The binder covers a mixed surface of the endoribonuclease YbeY from Bacillota: exposed beta strands, an adjoining helix bearing aromatic and aliphatic side chains, and a long loop in which acidic and hydrophobic residues are interspersed.

The target sequence is: MKIFIQNQQDKVDIDQHISKIIEESIVNTIKVFLEEENFEISVLIVDNSFIKELNRNYRNVNKETDVLSFPIFEFKNGKLLEDIVIMEDEIPLGDIVISIEKAAQQAKEFGHSLEREIAYLTVHSVLHLLGFDHIEEDDRKVMREYEEQILQSMGLTR

The starting design, a 63-residue minibinder, is: MRDRYEVKPRFSARFGNRLMIYRRSGGRYVPVMQIPPDATEEEIEAFIEAAEAFFEALERRRR

The predicted pose of the binder on its target:
């Protein structure tokens, strides 16, 4: 599994512990659904201004958000809908953009650590790359159950 | 050939704005490659031709 993490903001100090949490969140989510370890995910850590512009440009929504997910392959509920035919060593699953500013605000608002909020947002985003959604209440319950299970396995429950 | 392909903007965390070329296969669009966002129409057609040659070669080997 290959994980790229890039920090493109200076509003919130980020240390190596935050990067480790992101990596563990990705690995622990992927291994629930996929057995192969030749996948690639890229993460960009940004501020509210940057993610607002992305949301506007790619989703036609002119407001900030906590995360954006950009899948490459089509999945449904953790299962790939078609055969992957590639010649590269790693299969790119997609891209995750996290607003660390929004994460910090939400951690304060919800009364838990920034580390737990980052883990939650990362798990949530990987599930979206794997074709989970939360449009219907039953789908939201399924997604929430996976999120809780994965966070618990990392010792980050509340 | 071109009717089988679709080109859409996409964001890459590593590279920024890109174009993604998709190919219709089995009733779905399958991602093929990401290309520069300022690719000309002529460049896009060249990428599509190369992609189709690749997939046709793969299909011949499966026969």
């Amino acid at each position: 599994m290959k994980i790229f993490i890039q920090n493109q903001q200076d509003k919130v100090d980020i240390d190596q512990h935050i990067s480790k949490i992101i990596e563990e969140s990705i690995v622990n989510t992927i291994k629930v659904f996929l057995e192969e370890e030749n996948f690639e995910i890229s993460v960009l850590i940004v501020d509210n201004s940057f993610i607002k512009e992305l949301n506007r440009n790619y989703r036609n929504v002119n407001k900030e958000t906590d995360v954006l997910s950009f899948p490459i392959f089509e999945f449904k509920n953790g299962k790939l809908l078609e055969d992957i035919v590639i010649m590269e060593d790693e299969i790119p699953l997609g891209d995750i953009v996290i607003s660390i500013e929004k994460a910090a605000q939400q951690a304060k608002e919800f009364g838990h650590s920034l580390e737990r909020e980052i883990a939650y947002l990362t798990v949530h985003s990987v599930l979206h790359l794997l074709g989970f959604d939360h449009i219907e209440e039953d789908d939201r319950k399924v997604m929430r159950e996976y999120e809780e299970q994965i966070l618990q396995s990392m010792g980050l429950t509340r | 050939m071109r009717d089988r392909y679709e080109v859409k903007p996409r964001f890459s965390a590593r590279f920024g704005n890109r174009l993604m070329i998709y190919r219709r296969s089995g009733g779905r669009y399958v991602p093929v490659m990401q290309i520069p966002p300022d690719a000309t129409e002529e460049e896009i057609e060249a990428f599509i031709e190369a992609a189709e040659a690749f997939f046709e070669a793969l299909e011949r080997r499966r026969r």

Nothing here is measured in a lab; the structures and the effect of every mutation are computer predictions.

At the start, the binder's first strand sets F11 among hydrophobic target side chains and R10 beside the target's D95. The following loop lies on the target's strands, while binder residues M20, R28, P31 and F54 meet the long loop. Each mutant is made from, and compared with, the best design so far, called the reference.

In F11V+M20W, two binder strand residues change: F11, which nestles among the target's L44, F50, L54, Y58, F70 and V97, and M20, which rests on the target's I72. The mutant is predicted to bind worse, and it cannot be placed reliably on the target. Valine is probably too small to replace the ring, although the bulky tryptophan could also be responsible.

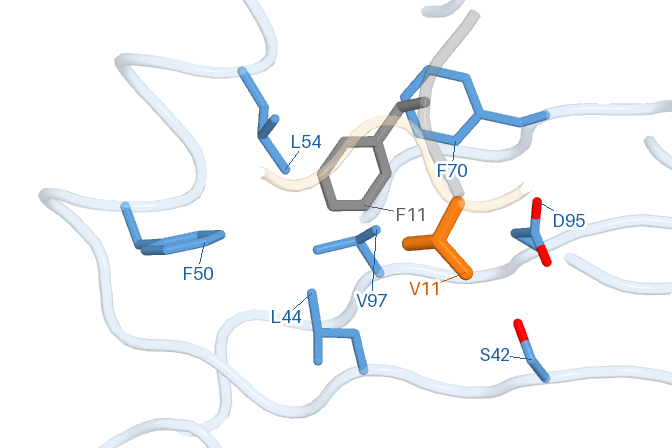
F11V near target residues L44, F50, L54, F70 and V97, with the old side chain gray, the new one orange and the target's residues blue. The close-ups each come from a single predicted structure, whose polar contacts are dashed; the description keeps to bonds found in a majority of the models.

R10K+R14F+V30D alters three places on the binder. R10 forms a salt bridge with the target's D95, hydrogen-bonds to Y58 and the F70 backbone, and touches I72. R14 lies against the target's F4 and S42, and V30 grazes E82. Predicted binding is about the same, so the reference stays. The binder shifts: K10 keeps only I72, F14 adds the target's Q6 and V43, and D30 sits near the like charges of E74 and E82. Binder S12 gains a hydrogen bond to D95, while F11 loses L44 and V97. Gains and losses may roughly cancel.

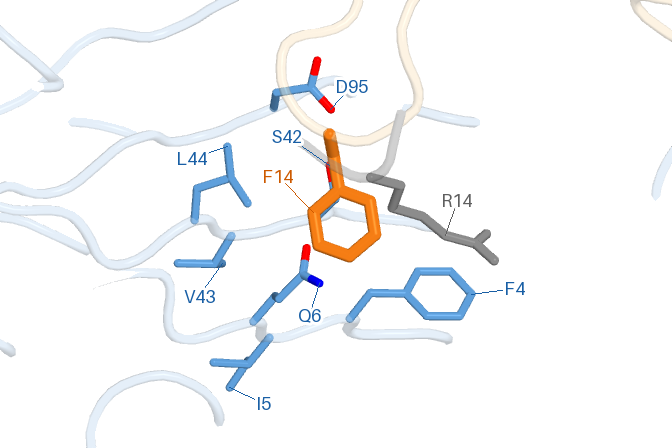
R14F beside the target's F4, Q6, S42 and V43.

R14S+P31S puts serine in two binder loops, where R14 covers the target's F4 and S42 and P31 leans on I72 and F73. The pair is predicted to be very harmful, and no dependable complex emerges. Both mutations remove nonpolar surface, and losing proline may loosen its loop, but their effects cannot be separated.

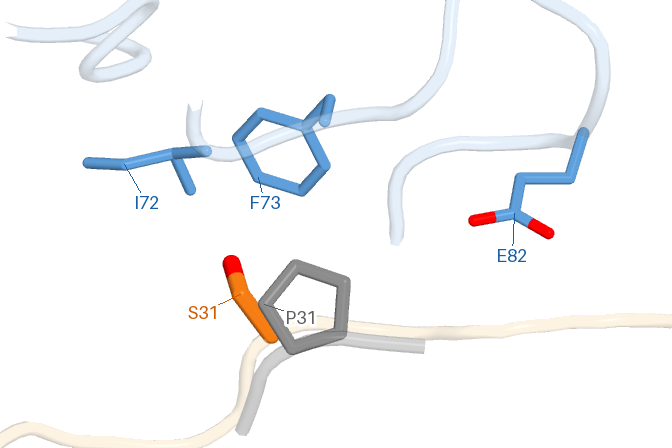
P31S near the target's I72 and F73, with the mutant laid onto the reference's pose.

R10N+R14N+R28E replaces three binder arginines. R10 pairs with the target's D95, R14 lies on F4 and S42, and R28 pairs with E74 while touching L81. The prediction is for much worse binding, with the binder's position left uncertain. Neither salt bridge can survive, and a glutamate facing E74 would plausibly add repulsion.

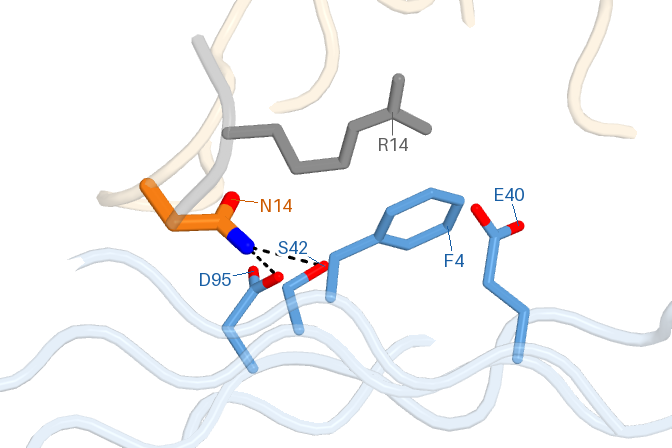
R14N with the target's F4, E40, S42 and D95.

G26N changes a binder loop glycine that has no lasting contact with the target. It is predicted to be harmless, and it is not carried forward. Binder V30 settles against the target's E82, but the asparagine itself finds no partner, which likely explains the indifference.

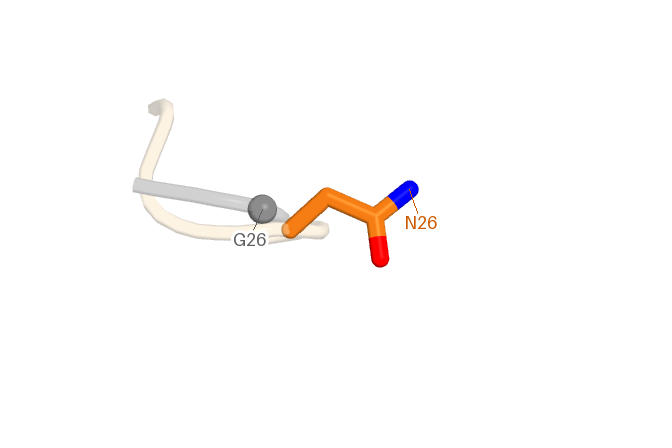
G26N, with no target residue near enough to draw.

R10K alone swaps one positive side chain for another where the binder meets the target's Y58, F70, I72 and D95. This mutant is predicted to bind worse and yields no trustworthy arrangement. Charge alone seems insufficient, perhaps because lysine lacks arginine's flat, hydrogen-bonding end. The accompanying mutations in R10K+R14F+V30D apparently compensate for this loss.

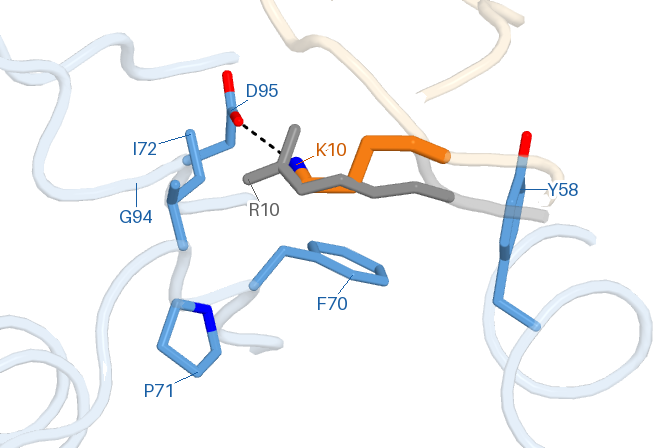
R10K among the target's Y58, F70, I72 and D95.

R10Y puts a neutral aromatic residue in place of the same arginine, the salt-bridge partner of the target's D95. The mutation is predicted to be helpful, and this mutant becomes the reference. Y10 keeps the backbone-mediated hydrogen bonds with Y58 and F70, lies against F70, I72 and D95, and hydrogen-bonds to D95. Binder A13 also reaches the target's L44. A flat group that both packs and donates a hydrogen bond seems to matter more here than charge.

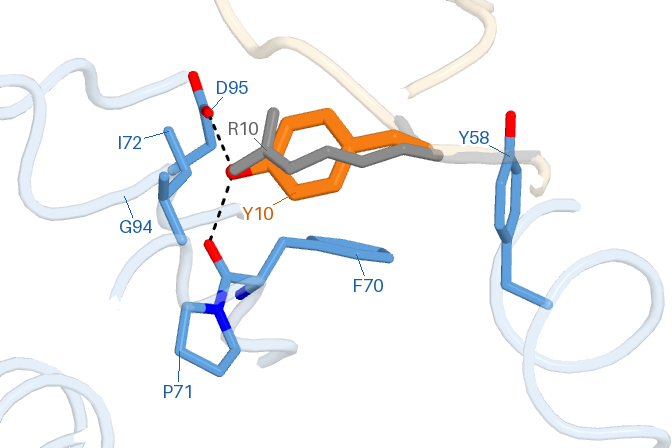
R10Y among the target's Y58, F70, I72 and D95.

Y10A+A13D+F55L changes that tyrosine, with its contacts around the target's F70 and D95, and two other binder residues. A13 fits against the target's S42, V43, L44 and D95, and F55 against V85. Predicted binding is far worse. The binder adopts a different pose, with D13 forming a salt bridge to the target's R144, L55 on F70 and A10 just reaching I135. Removing the ring while bringing an acid next to D95 probably spoils the original fit.

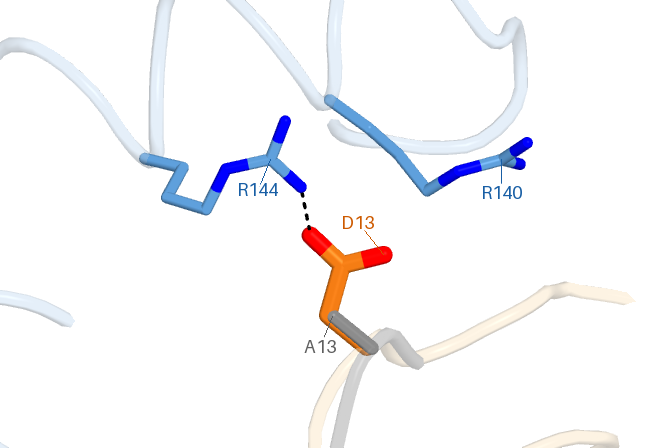
A13D near the target's R140 and R144, with the old binder laid onto the new pose.

N17H changes a residue on the binder's second strand that hydrogen-bonds to the target's Y58. The predicted effect is neutral, and the reference keeps asparagine. Histidine preserves the bond and adds contact with Y58, suggesting that either polar side chain can do this job.

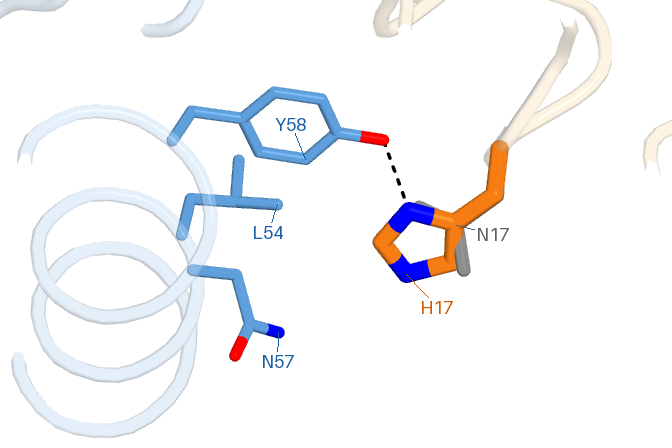
N17H beside the target's L54, N57 and Y58.

In I21L+V30P+Q34V, binder I21 has no consistent target partner, while V30 and Q34 only brush the target's E82 and I72, respectively. The combination is predicted to be very harmful, leaving no reliable placement. Such slight contacts do not explain the result; one or more of the mutations may disturb the binder's own sheet.

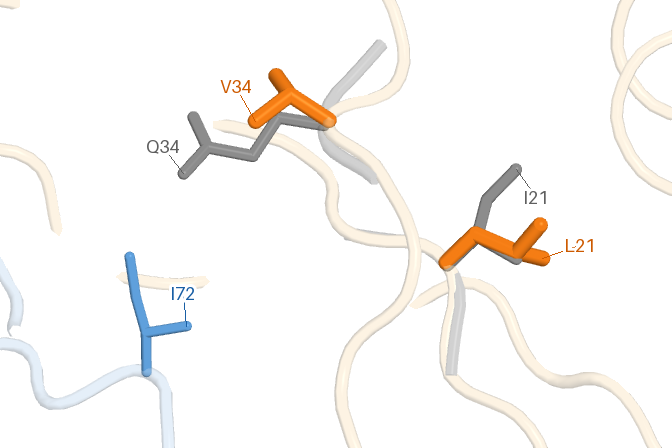
Q34V and I21L with the target's I72, the mutant laid onto the reference's pose.

F11D puts aspartate where the binder's phenylalanine meets the target's L44, F50, L54, Y58, F70 and V97. The mutant is predicted to bind much worse, and its docking is uncertain. This single mutation isolates position 11. Burying a charge among hydrophobic residues is costly, and, taken with F11V+M20W, the result suggests that the pocket needs a large nonpolar occupant.

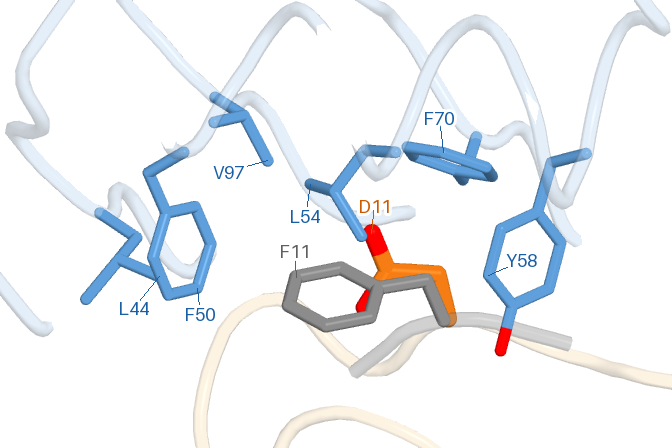
F11D among the target's L44, F50, L54, Y58, F70 and V97, the mutant laid onto the reference's pose.

M20E+F55Y alters two binder contacts with the target's long loop, M20 on I72 and F55 on V85. Much weaker binding is predicted, without a credible complex to inspect. Both mutations bring polar groups to hydrophobic partners, a likely cost, though neither is tested alone.

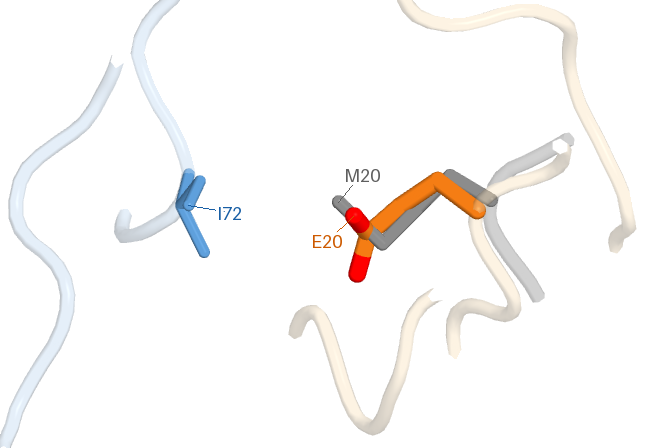
M20E next to the target's I72.

S12A+A13Y+N17H involves binder S12, which skims the target's D95; A13, which sits against S42, V43 and L44 and bonds through its backbone to D95; and N17, the partner of Y58. Together the mutations are predicted to be very harmful, and no clear pose results. Since N17H alone is tolerated, suspicion falls on the others. Tyrosine may not fit in alanine's space, but the lost serine hydroxyl could matter too.

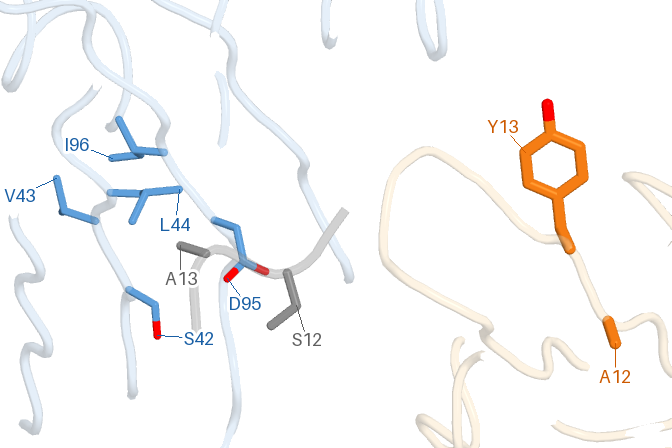
A13Y and S12A by the target's S42, V43, L44 and D95.

R63Q changes the binder's C-terminal residue, which makes no stable contact with the target. Predicted binding is essentially unchanged, and the reference stands. Glutamine finds no partner either, so this charge appears dispensable.

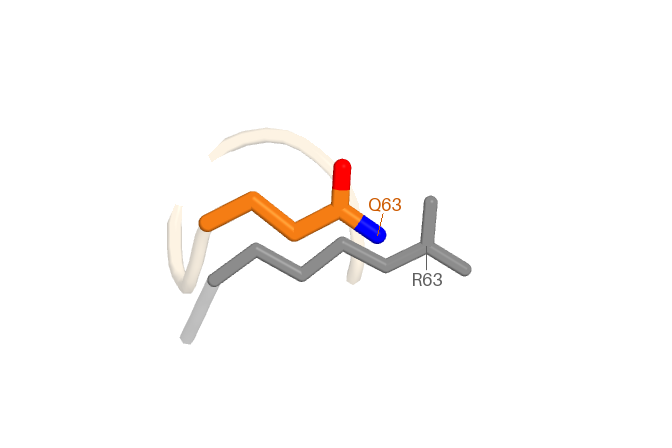
R63Q, with no target residue close enough to show.

In S25V+V30P+E59M, binder loop residue S25 and helix residue E59 lack steady partners, and V30 lightly touches the target's E82. The mutant is predicted to bind better, and all three mutations join R10Y in the reference. P30 now presses against the target's E82 and V85, while V25 grazes D83 and M59 grazes V85. Nearby, binder R28 gains E82, P31 gains I86, and V32 forms a backbone-to-backbone hydrogen bond with M87. Proline may shape the binder to follow the target's loop, and removing E59 may ease repulsion from that acidic stretch. Yet V30P also occurs in I21L+V30P+Q34V, so it cannot be credited alone.

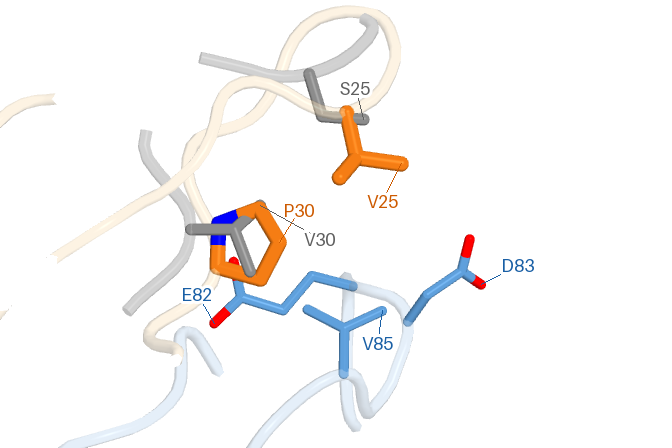
V30P and S25V along the target's E82, D83 and V85.

Y22K+F54Y changes binder Y22, a strand residue with no regular target contact, and F54, a helix residue resting on the target's I86 and M87. The pair is predicted to be helpful, and both mutations enter the reference. Y54 retains the packing and adds a hydrogen bond to the I86 backbone, while binder V25 settles onto the target's D83. The new hydroxyl is the likelier cause, though K22, still without a partner, might help through its charge.

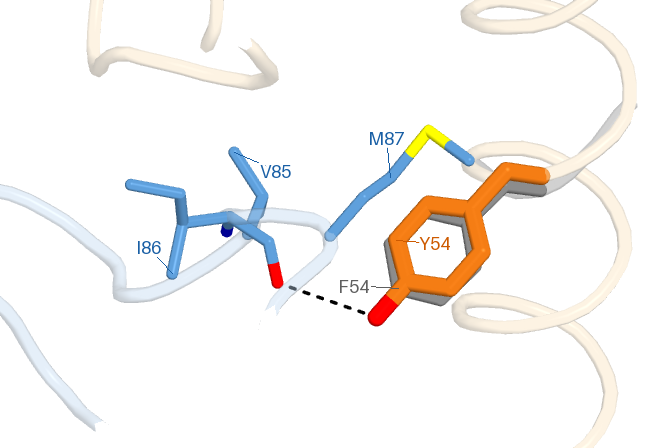
F54Y beside the target's V85, I86 and M87.

S12T+P30A+Y54D changes binder S12, in glancing contact with the target's D95; P30, on E82 and V85; and Y54, on I86 and M87. This mutant is predicted to bind far worse and cannot be positioned with confidence. Exchanging a ring for a short acid beside hydrophobic residues is a plausible cause, but the other mutations may contribute.

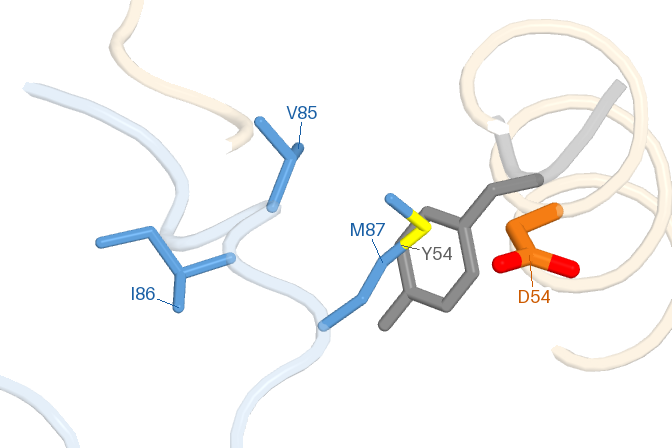
Y54D beside the target's V85, I86 and M87.

P37A replaces a binder loop proline with no persistent target contact. It is predicted to be harmless and is not kept. Alanine is equally unengaged, and the loop seems not to need proline's rigidity.

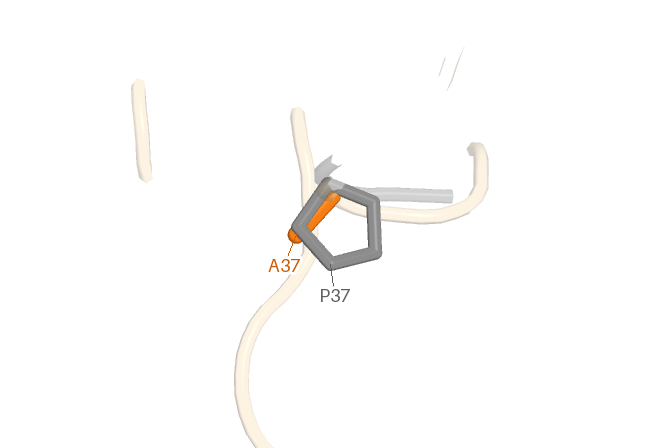
P37A, with no target residue within drawing distance.

The best design overall is R10Y+Y22K+S25V+V30P+F54Y+E59M, which is predicted to bind far better than the start and has a confidently modelled interface.

Its sequence is: MRDRYEVKPYFSARFGNRLMIKRRVGGRYPPVMQIPPDATEEEIEAFIEAAEAYFEALMRRRR

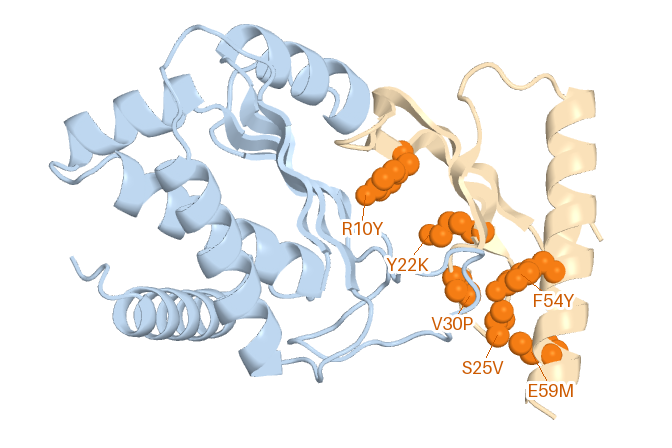
The whole final complex, with the target pale blue, the binder pale orange and the side chains that differ from the start as orange spheres.

Against this target, the predictions favor a binder anchored by neighboring aromatics. Binder position 11 suits a large hydrophobic ring, filling the pocket of the target's L44, F50, L54, Y58, F70 and V97. Position 10 suits a flat hydrogen-bond donor beside F70, I72 and D95, with tyrosine ahead of arginine and arginine ahead of lysine. Position 17 accepts asparagine or histidine facing Y58. Combined mutations suggest, less firmly, keeping position 13 small and position 14 large enough to cover the target's F4.

Along the target's long loop, the predictions favor nonpolar packing supported by hydrogen bonds to the backbone. Binder M20 and P31 cover I72, P30 and F55 cover V85, V32 pairs with M87, Y54 bonds to I86, and R28 supplies a positive charge for E74. They disfavor an acid at position 11 and, on the evidence of combined mutations only, acids at 13, 20, 28 or 54, bulk at 13, and small replacements for the interface rings. Exposed or not, positions without target contacts deserve individual testing: 26, 37 and 63 each tolerate a change, whereas a mutant altering strand positions 21 and 34 along with 30 is predicted to bind much worse.